# Designing a minibinder against a Nostoc DUF4351 protein

How do you grip a helical surface that is greasy in the middle and charged around the edges? That is the problem posed by this site on a DUF4351 domain-containing protein from an unclassified Nostoc. Isoleucines, methionines and glycines lie between acidic and basic patches, and our 94-residue helical binder has to face them all. Every structure and outcome here comes from computation, and none from experiment.

The target sequence: MKHPLSNVHYNYYDEKIGLHQGIQQGIQQGMQRQLVRLLQRRFGEIPQELVVRLEGESVEKLESLMDTAIAVNSLDEFLQSYN

The starting binder: SLIARMFRIARLALEAAEGDPEALEKLRKEAEKAREEVKDEDDFDEIREQLDEALDAIEKPGEPDFPDRLLKIAERFAAIFGGDGYEDLLEDLQ

Predicted structure:
């Protein structure tokens, strides 16, 4: 018997990978949004280049940066720790 | 802080669902800490429910739906962060 439906169906592994990637993207985007908001609340306007750089960071890095953003006393201090 | 812990819980749930046993142990510890931090907070009922679900799932790692339960936990916490629901509340607990 042939597998004619394999060309019409997405693979269930592909579906599972897509769900996982969607969840990871949602976490990453939420963390970046909350980190930017925290920095803005604490330090006022922040450079757009920082916002864009944070959009490319991993969930694990954003987690660490959130702790940093709470601990520092200025945006300059945050940037020193980040770099 | 609680906001950083919520992000850590979401990440660890996703990693544990992928089969990382160290992530599972860390998830349990972080979920327990977060649960204690919000035990008396009136505005955190949904987060307490999600933390209770996470802790229940962690106690049952041999069940067939274990990875799916962890993915749902990660998804629900991601929805909180990706939406407008709890953002001000999380900032208030810093």
């Amino acid at each position: 018997m042939k597998h004619p439906l394999s060309n019409v169906h997405y693979n269930y592994y592909d579906e599972k990978i897509g769900l996982h990637q969607g969840i990871q993207q949602g976490i990453q985007q939420g963390m970046q949004r909350q980190l930017v908001r925290l920095l803005q609340r604490r330090f006022g306007e922040i450079p757009q280049e920082l916002v864009v750089r944070l959009e490319g960071e991993s969930v694990e890095k954003l987690e660490s940066l959130m702790d940093t953003a709470i601990a520092v006393n200025s945006l300059d201090e945050f940037l020193q720790s980040y770099n | 802080s609680l906001i950083a812990r919520m992000f850590r819980i979401a990440r660890l749930a996703l990693e544990a669902a992928e089969g990382d046993p160290e992530a599972l142990e860390k998830l349990r510890k972080e979920a327990e800490k977060a649960r204690e931090e919000v035990k008396d907070e009136d505005d955190f009922d949904e987060i307490r429910e999600q933390l209770d679900e996470a802790l229940d799932a962690i106690e049952k790692p041999g069940e067939p739906d274990f990875p799916d339960r962890l993915l749902k936990i990660a998804e629900r916490f991601a929805a909180i962060f990706g939406g407008d629901g709890y953002e001000d509340l999380l900032e208030d607990l810093q």

Each step makes replacements in the binder and is compared with the parent sequence, the best design up to that point.

## Ser7, Phe71 and Trp91

We begin with serine in place of Phe7, phenylalanine in place of Leu71 and tryptophan in place of Glu91, and predicted affinity falls. The model cannot place this variant reliably, so we have only the old contacts. Phe7, on the binder's first helix, covers the target's Gly30, Met31 and Gln34. Serine is probably too small for that job, though the other replacements may contribute. We keep the parent sequence.

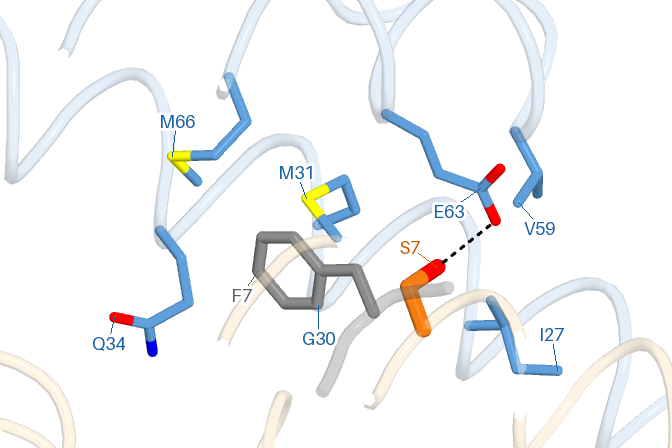
Serine in place of Phe7 near the target's Gly30, Met31 and Gln34, with the old side chain gray, the new one orange and target residues blue. Each close-up shows one of several predicted models, with close polar atoms joined by dashes; the text follows the consensus of the predictions, so the two can differ.

## Gly4 and Ile14

Glycine in place of Ala4, with isoleucine in place of Leu14, is predicted to be damaging, and we drop both. Ala4 rests on the target's Met66, and Leu14 on its His20, Ile23 and Gln24. The new binding geometry is uncertain, but both replacements are less favorable in a helix and might loosen this one.

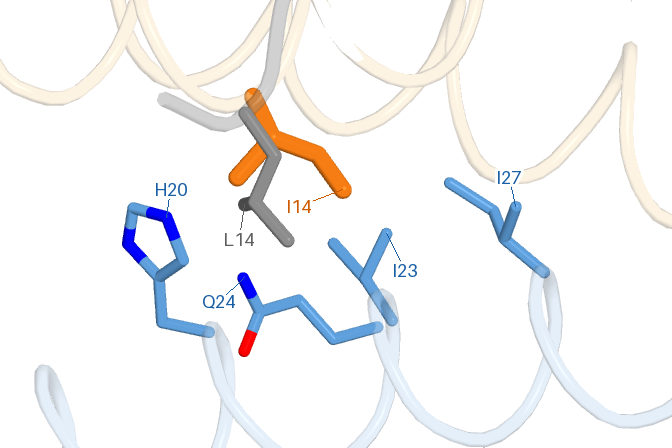
Isoleucine in place of Leu14, beside the target's His20, Ile23 and Gln24.

## Lys8 and Asn11

With lysine in place of Arg8 and asparagine in place of Arg11, predicted binding is far weaker. Both arginines, on the first helix, form salt bridges with the target's Glu63. No dependable pose emerges, but short, neutral asparagine cannot supply such a bridge. The parent sequence stands.

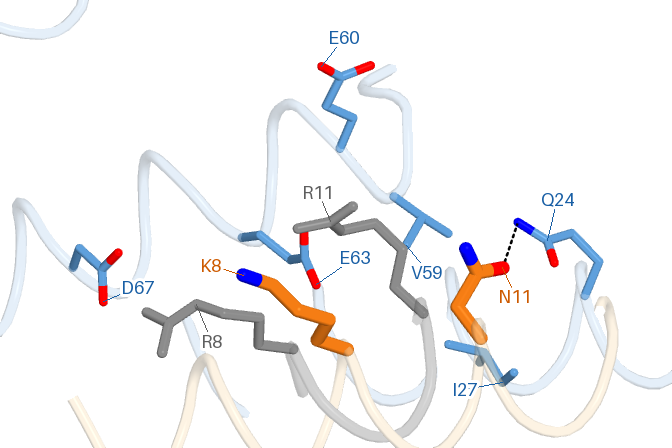
Lysine in place of Arg8 and asparagine in place of Arg11, near the target's Val59 and Glu63.

## Val87 and Leu91

Valine in place of Glu87 and leucine in place of Glu91 are together predicted to stabilize the complex. These fifth-helix glutamates had paired with the target's Arg33, Arg37 and Arg41. Now Val87 lies against its Gln34 and Arg37, and Leu91 against its Leu38 and Arg41, while the binder's Asp88 and Asp92 take over the pairing with Arg41. The binder seems to gain nonpolar contact while still answering that charge. This becomes the parent sequence.

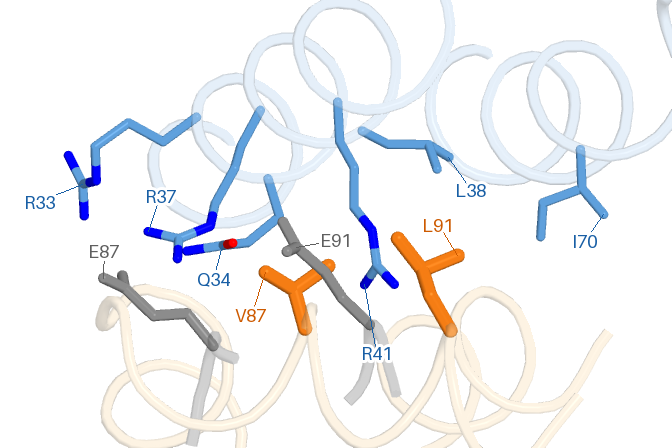
Valine in place of Glu87 and leucine in place of Glu91, near the target's Arg37, Leu38 and Arg41.

## Ala71 and Gln78

On the fourth helix we put alanine in place of Leu71 and glutamine in place of Ala78, and predicted affinity rises. Position 71 still touches the target's His20. Gln78 keeps contact with the target's Ile27 and extends to Gly26, where the lack of a side chain plausibly leaves room. We cannot divide the credit, and both carry forward.

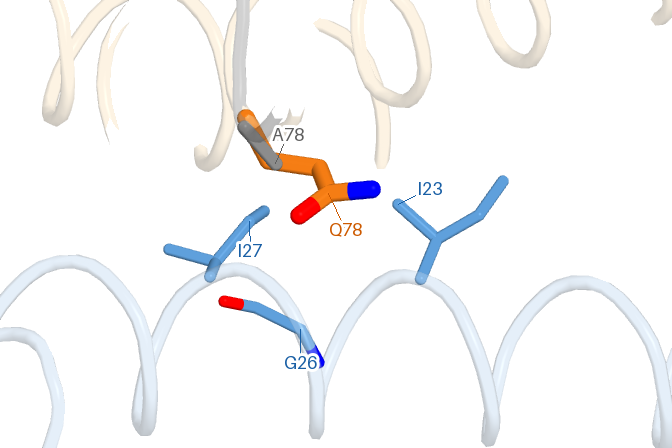
Glutamine in place of Ala78, beside the target's Gly26 and Ile27.

## Trp7, Asp36 and Leu81

Tryptophan in place of Phe7, aspartate in place of Glu36 and leucine in place of Phe81 are predicted to be advantageous. Trp7 keeps the target's Gly30, Met31, Gln34 and Met66 and adds Ile27, suggesting that the larger ring fills this patch better. Leu81 retains a backbone hydrogen bond with the target's Gln34, and position 36 makes no lasting contact. Other contacts shift too, so tryptophan is only the likeliest cause. All three join the parent sequence.

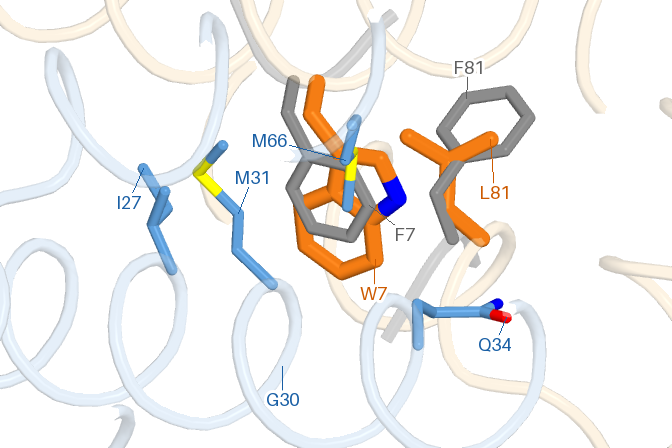
Tryptophan in place of Phe7 and leucine in place of Phe81, with the target's Ile27, Gly30, Met31, Gln34 and Met66.

## Phe10 and Tyr88

Next come phenylalanine in place of Ala10 and tyrosine in place of Asp88. Predicted affinity falls sharply, and we discard both. The model settles on no trustworthy arrangement. Ala10 already touches the target's Ile27, so a ring may crowd it, and tyrosine gives up the salt bridge with the target's Arg41.

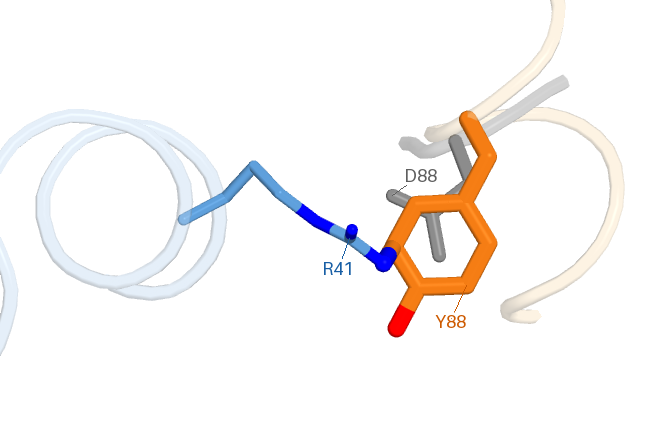
Tyrosine in place of Asp88, near the target's Arg41.

## His11 and Tyr94

Histidine in place of Arg11, with tyrosine in place of Gln94, is predicted to destabilize the complex. His11 hydrogen bonds to the target's Gln24 but loses the salt bridge with Glu63. At the binder's tail, Tyr94 gains contact with the target's Ile70, apparently too little to compensate. Neither is kept.

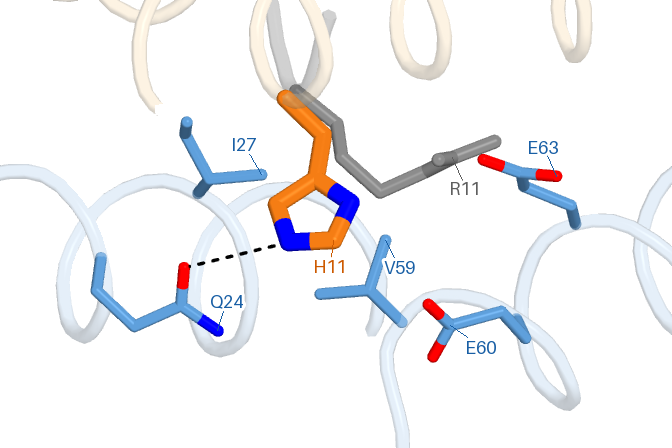
Histidine in place of Arg11, near the target's Gln24, Val59 and Glu63.

## Phe14 and Arg78

For phenylalanine in place of Leu14 and arginine in place of Gln78, predicted affinity is lower. Arg78 keeps glutamine's contacts, but Phe14 loses the target's Ile27, and the binder's Glu18 lets go of the target's His20. Perhaps the ring disturbs its neighbors. The parent sequence is unchanged.

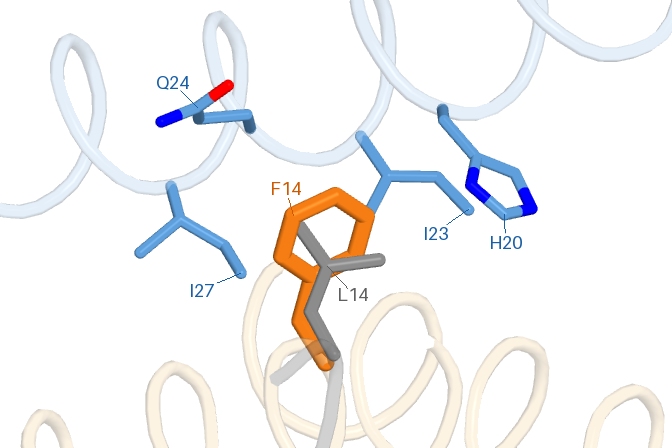
Phenylalanine in place of Leu14, with the target's His20, Ile23, Gln24 and Ile27.

## Leu7, Glu88 and Ala89

Leucine in place of Trp7, glutamate in place of Asp88 and alanine in place of Leu89 are predicted to be very damaging, and we leave them behind. The pose is unresolved. Leucine probably cannot span tryptophan's patch, although Leu89, which has no stable target contact, might support the binder's own fold.

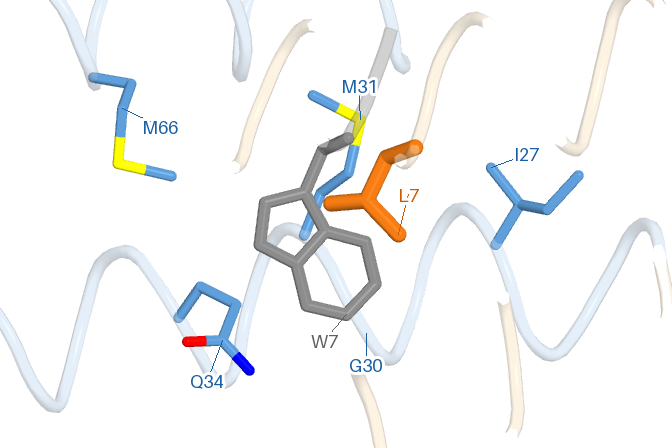
Leucine in place of Trp7, near the target's Ile27, Met31 and Met66.

## Ala8 and Ser11

With alanine in place of Arg8 and serine in place of Arg11, predicted affinity drops steeply. Both salt bridges with the target's Glu63 vanish, and the short side chains only graze the surface. This acidic patch appears to need reach and positive charge, so the arginines stay.

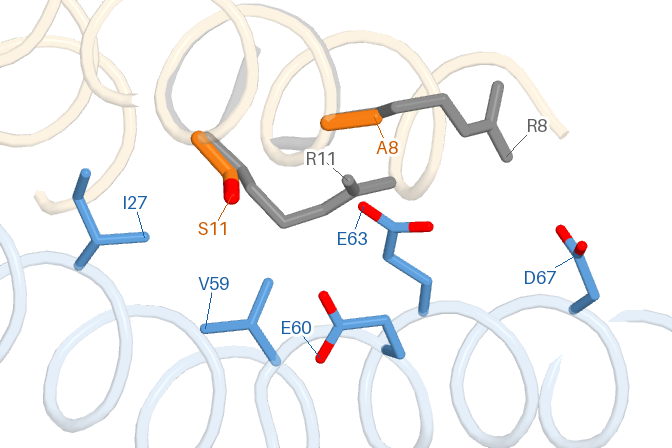
Alanine in place of Arg8 and serine in place of Arg11, near the target's Val59, Glu60 and Glu63.

## Gln18 and Lys81

Now take glutamine in place of Glu18 and lysine in place of Leu81. Predicted binding is much weaker. Gln18 loses the hydrogen bond with the target's His20, and Lys81 loses the backbone hydrogen bond with its Gln34. Either loss could matter, and we keep neither replacement.

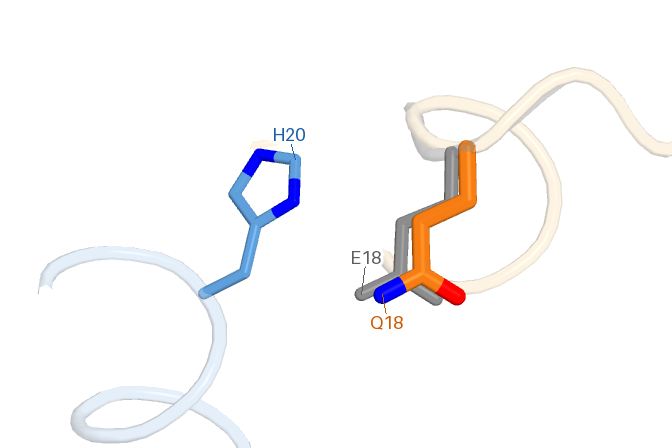
Glutamine in place of Glu18, beside the target's His20.

## Arg1, Phe68 and His78

Arginine in place of Ser1, phenylalanine in place of Asp68 and histidine in place of Gln78 are predicted to destabilize the complex severely. In the parent sequence, which we retain, Ser1 hydrogen bonds to the target's Asp67 and Asp68 pairs with the target's Lys16. Phenylalanine cannot make that salt bridge, but without a credible pose the cause stays open.

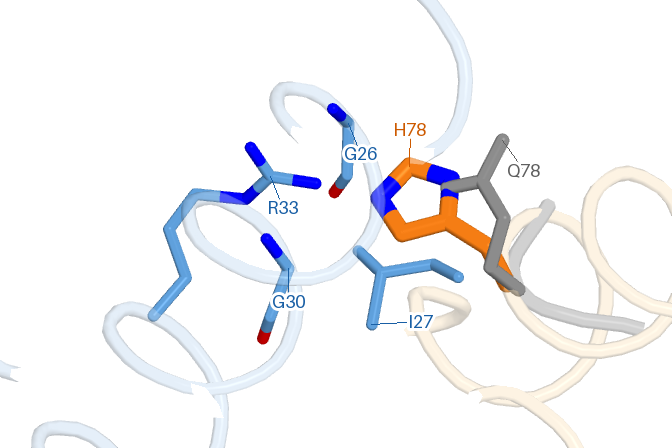
Histidine in place of Gln78, near the target's Gly26 and Ile27.

## Tyr11, Val14 and Asn88

We try tyrosine in place of Arg11, valine in place of Leu14 and asparagine in place of Asp88, and predicted affinity falls. Salt bridges with the target's Glu63 and Arg41 become neutral hydrogen bonds, and Val14 no longer reaches its Ile27. Tyr11 picks up the target's Ile27 and Met31, seemingly without repaying those losses. We set all three aside.

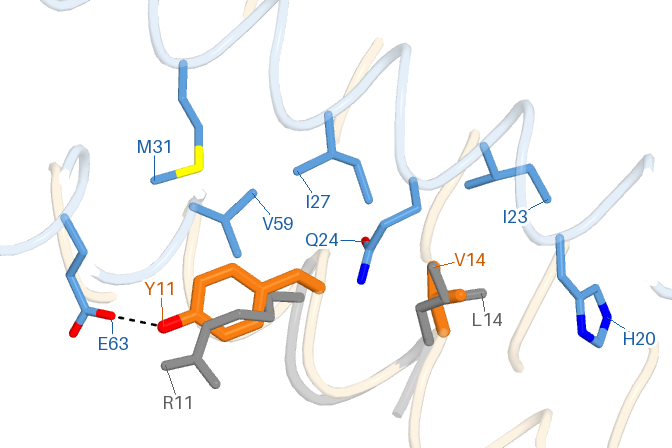
Tyrosine in place of Arg11 and valine in place of Leu14, with the target's Ile27, Met31 and Glu63.

## Val3, His11 and Phe81

Valine in place of Ile3, histidine in place of Arg11 and phenylalanine in place of Leu81 give weaker predicted binding. Val3 trades the target's Leu38 for Ile70, and Phe81 adds contact with its Gln34. His11 again forfeits the salt bridge with the target's Glu63, a recurring suspect. The parent sequence holds.

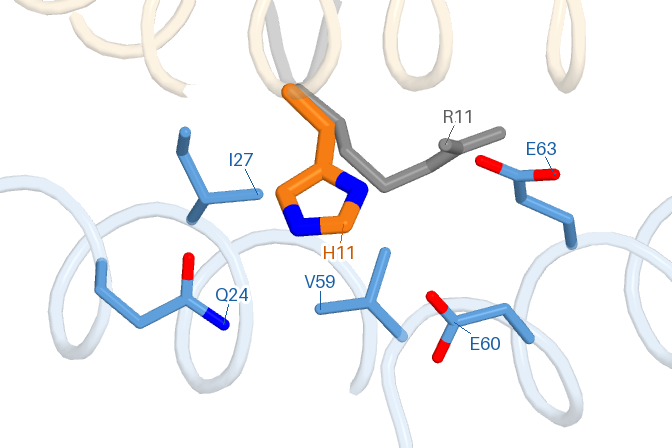
Histidine in place of Arg11, with the target's Gln24, Glu60 and Glu63.

## Pro4, Leu78 and Asp91

With proline in place of Ala4, leucine in place of Gln78 and aspartate in place of Leu91, predicted affinity is far lower, and none is adopted. The model is unsure where the binder sits. Proline may distort the first helix, and aspartate puts a charge where leucine met the target's Leu38.

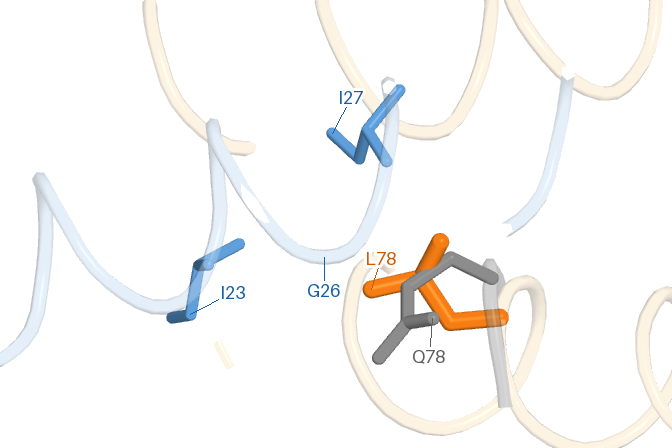
Leucine in place of Gln78, near the target's Ile23, Gly26 and Ile27.

## Ala1 and Ala87

Alanine in place of both Ser1 and Val87 is predicted to be tolerated, with essentially no change. Ala1 keeps the backbone hydrogen bond to the target's Asp67, suggesting that serine's hydroxyl is dispensable. Ala87 touches the target's Gln34 instead of Leu38. With no clear gain, we stay with the parent sequence.

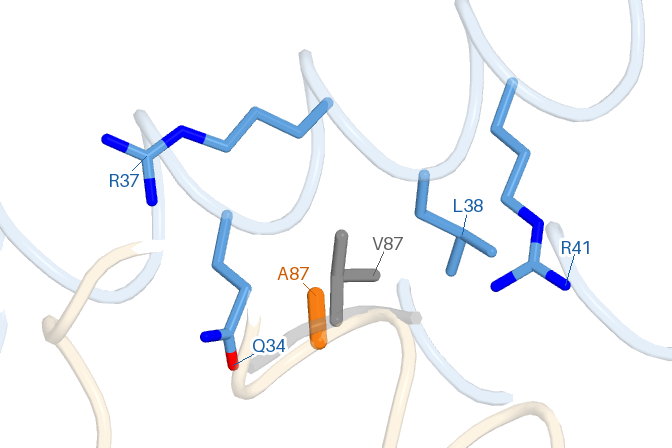
Alanine in place of Val87, near the target's Gln34 and Leu38.

## Ser3 and Lys11

Serine in place of Ile3, with lysine in place of Arg11, is predicted to be damaging. Lys11 forms salt bridges with the target's Glu60 and Glu63, so charge pairing survives. Ser3 loses the target's Leu38 and merely brushes its Met66, making lost nonpolar contact the likelier explanation. Neither carries forward.

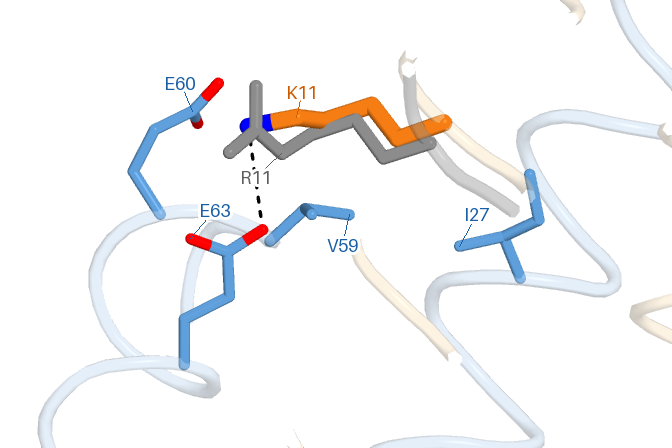
Lysine in place of Arg11, with the target's Val59, Glu60 and Glu63.

## What this target wants

The best design comes from the sixth step, with a confidently modelled interface and far stronger predicted binding than the start.

Its sequence: SLIARMWRIARLALEAAEGDPEALEKLRKEAEKARDEVKDEDDFDEIREQLDEALDAIEKPGEPDFPDRLAKIAERFQAILGGDGYVDLLLDLQ

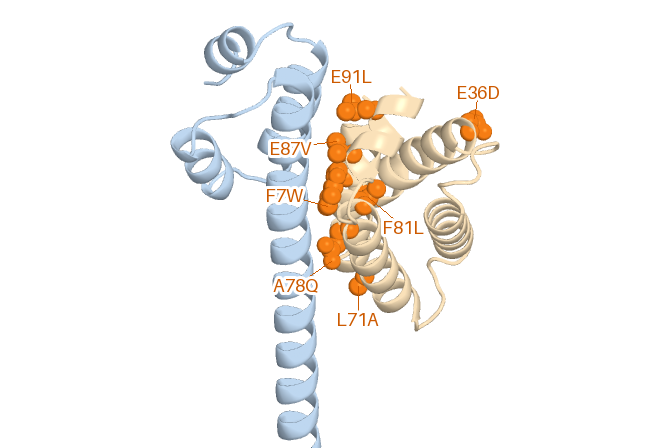
The final complex, with the target pale blue, the binder pale orange and side chains that differ from the start as orange spheres.

Because replacements came in groups, preferences at single positions remain inferences. The predictions favor a nonpolar stripe along the binder's first helix: isoleucine at 3, a large aromatic at 7, alanine at 10 and leucine at 14, covering the target from Ile23 and Ile27 across to Met31, Leu38 and Met66. On the later helices they favor glutamine at 78 over the target's Gly26, and leucine at 91 against its Leu38, with valine or alanine at 87.

Around that core, they favor long, positive side chains at 8 and 11 for the target's Glu63, and acidic ones at 18, 68 and 88 for its His20, Lys16 and Arg41. They argue against shrinking positions 3 and 7, crowding 10 and 14, putting glycine or proline at 4, and trading those charged partners for neutral side chains.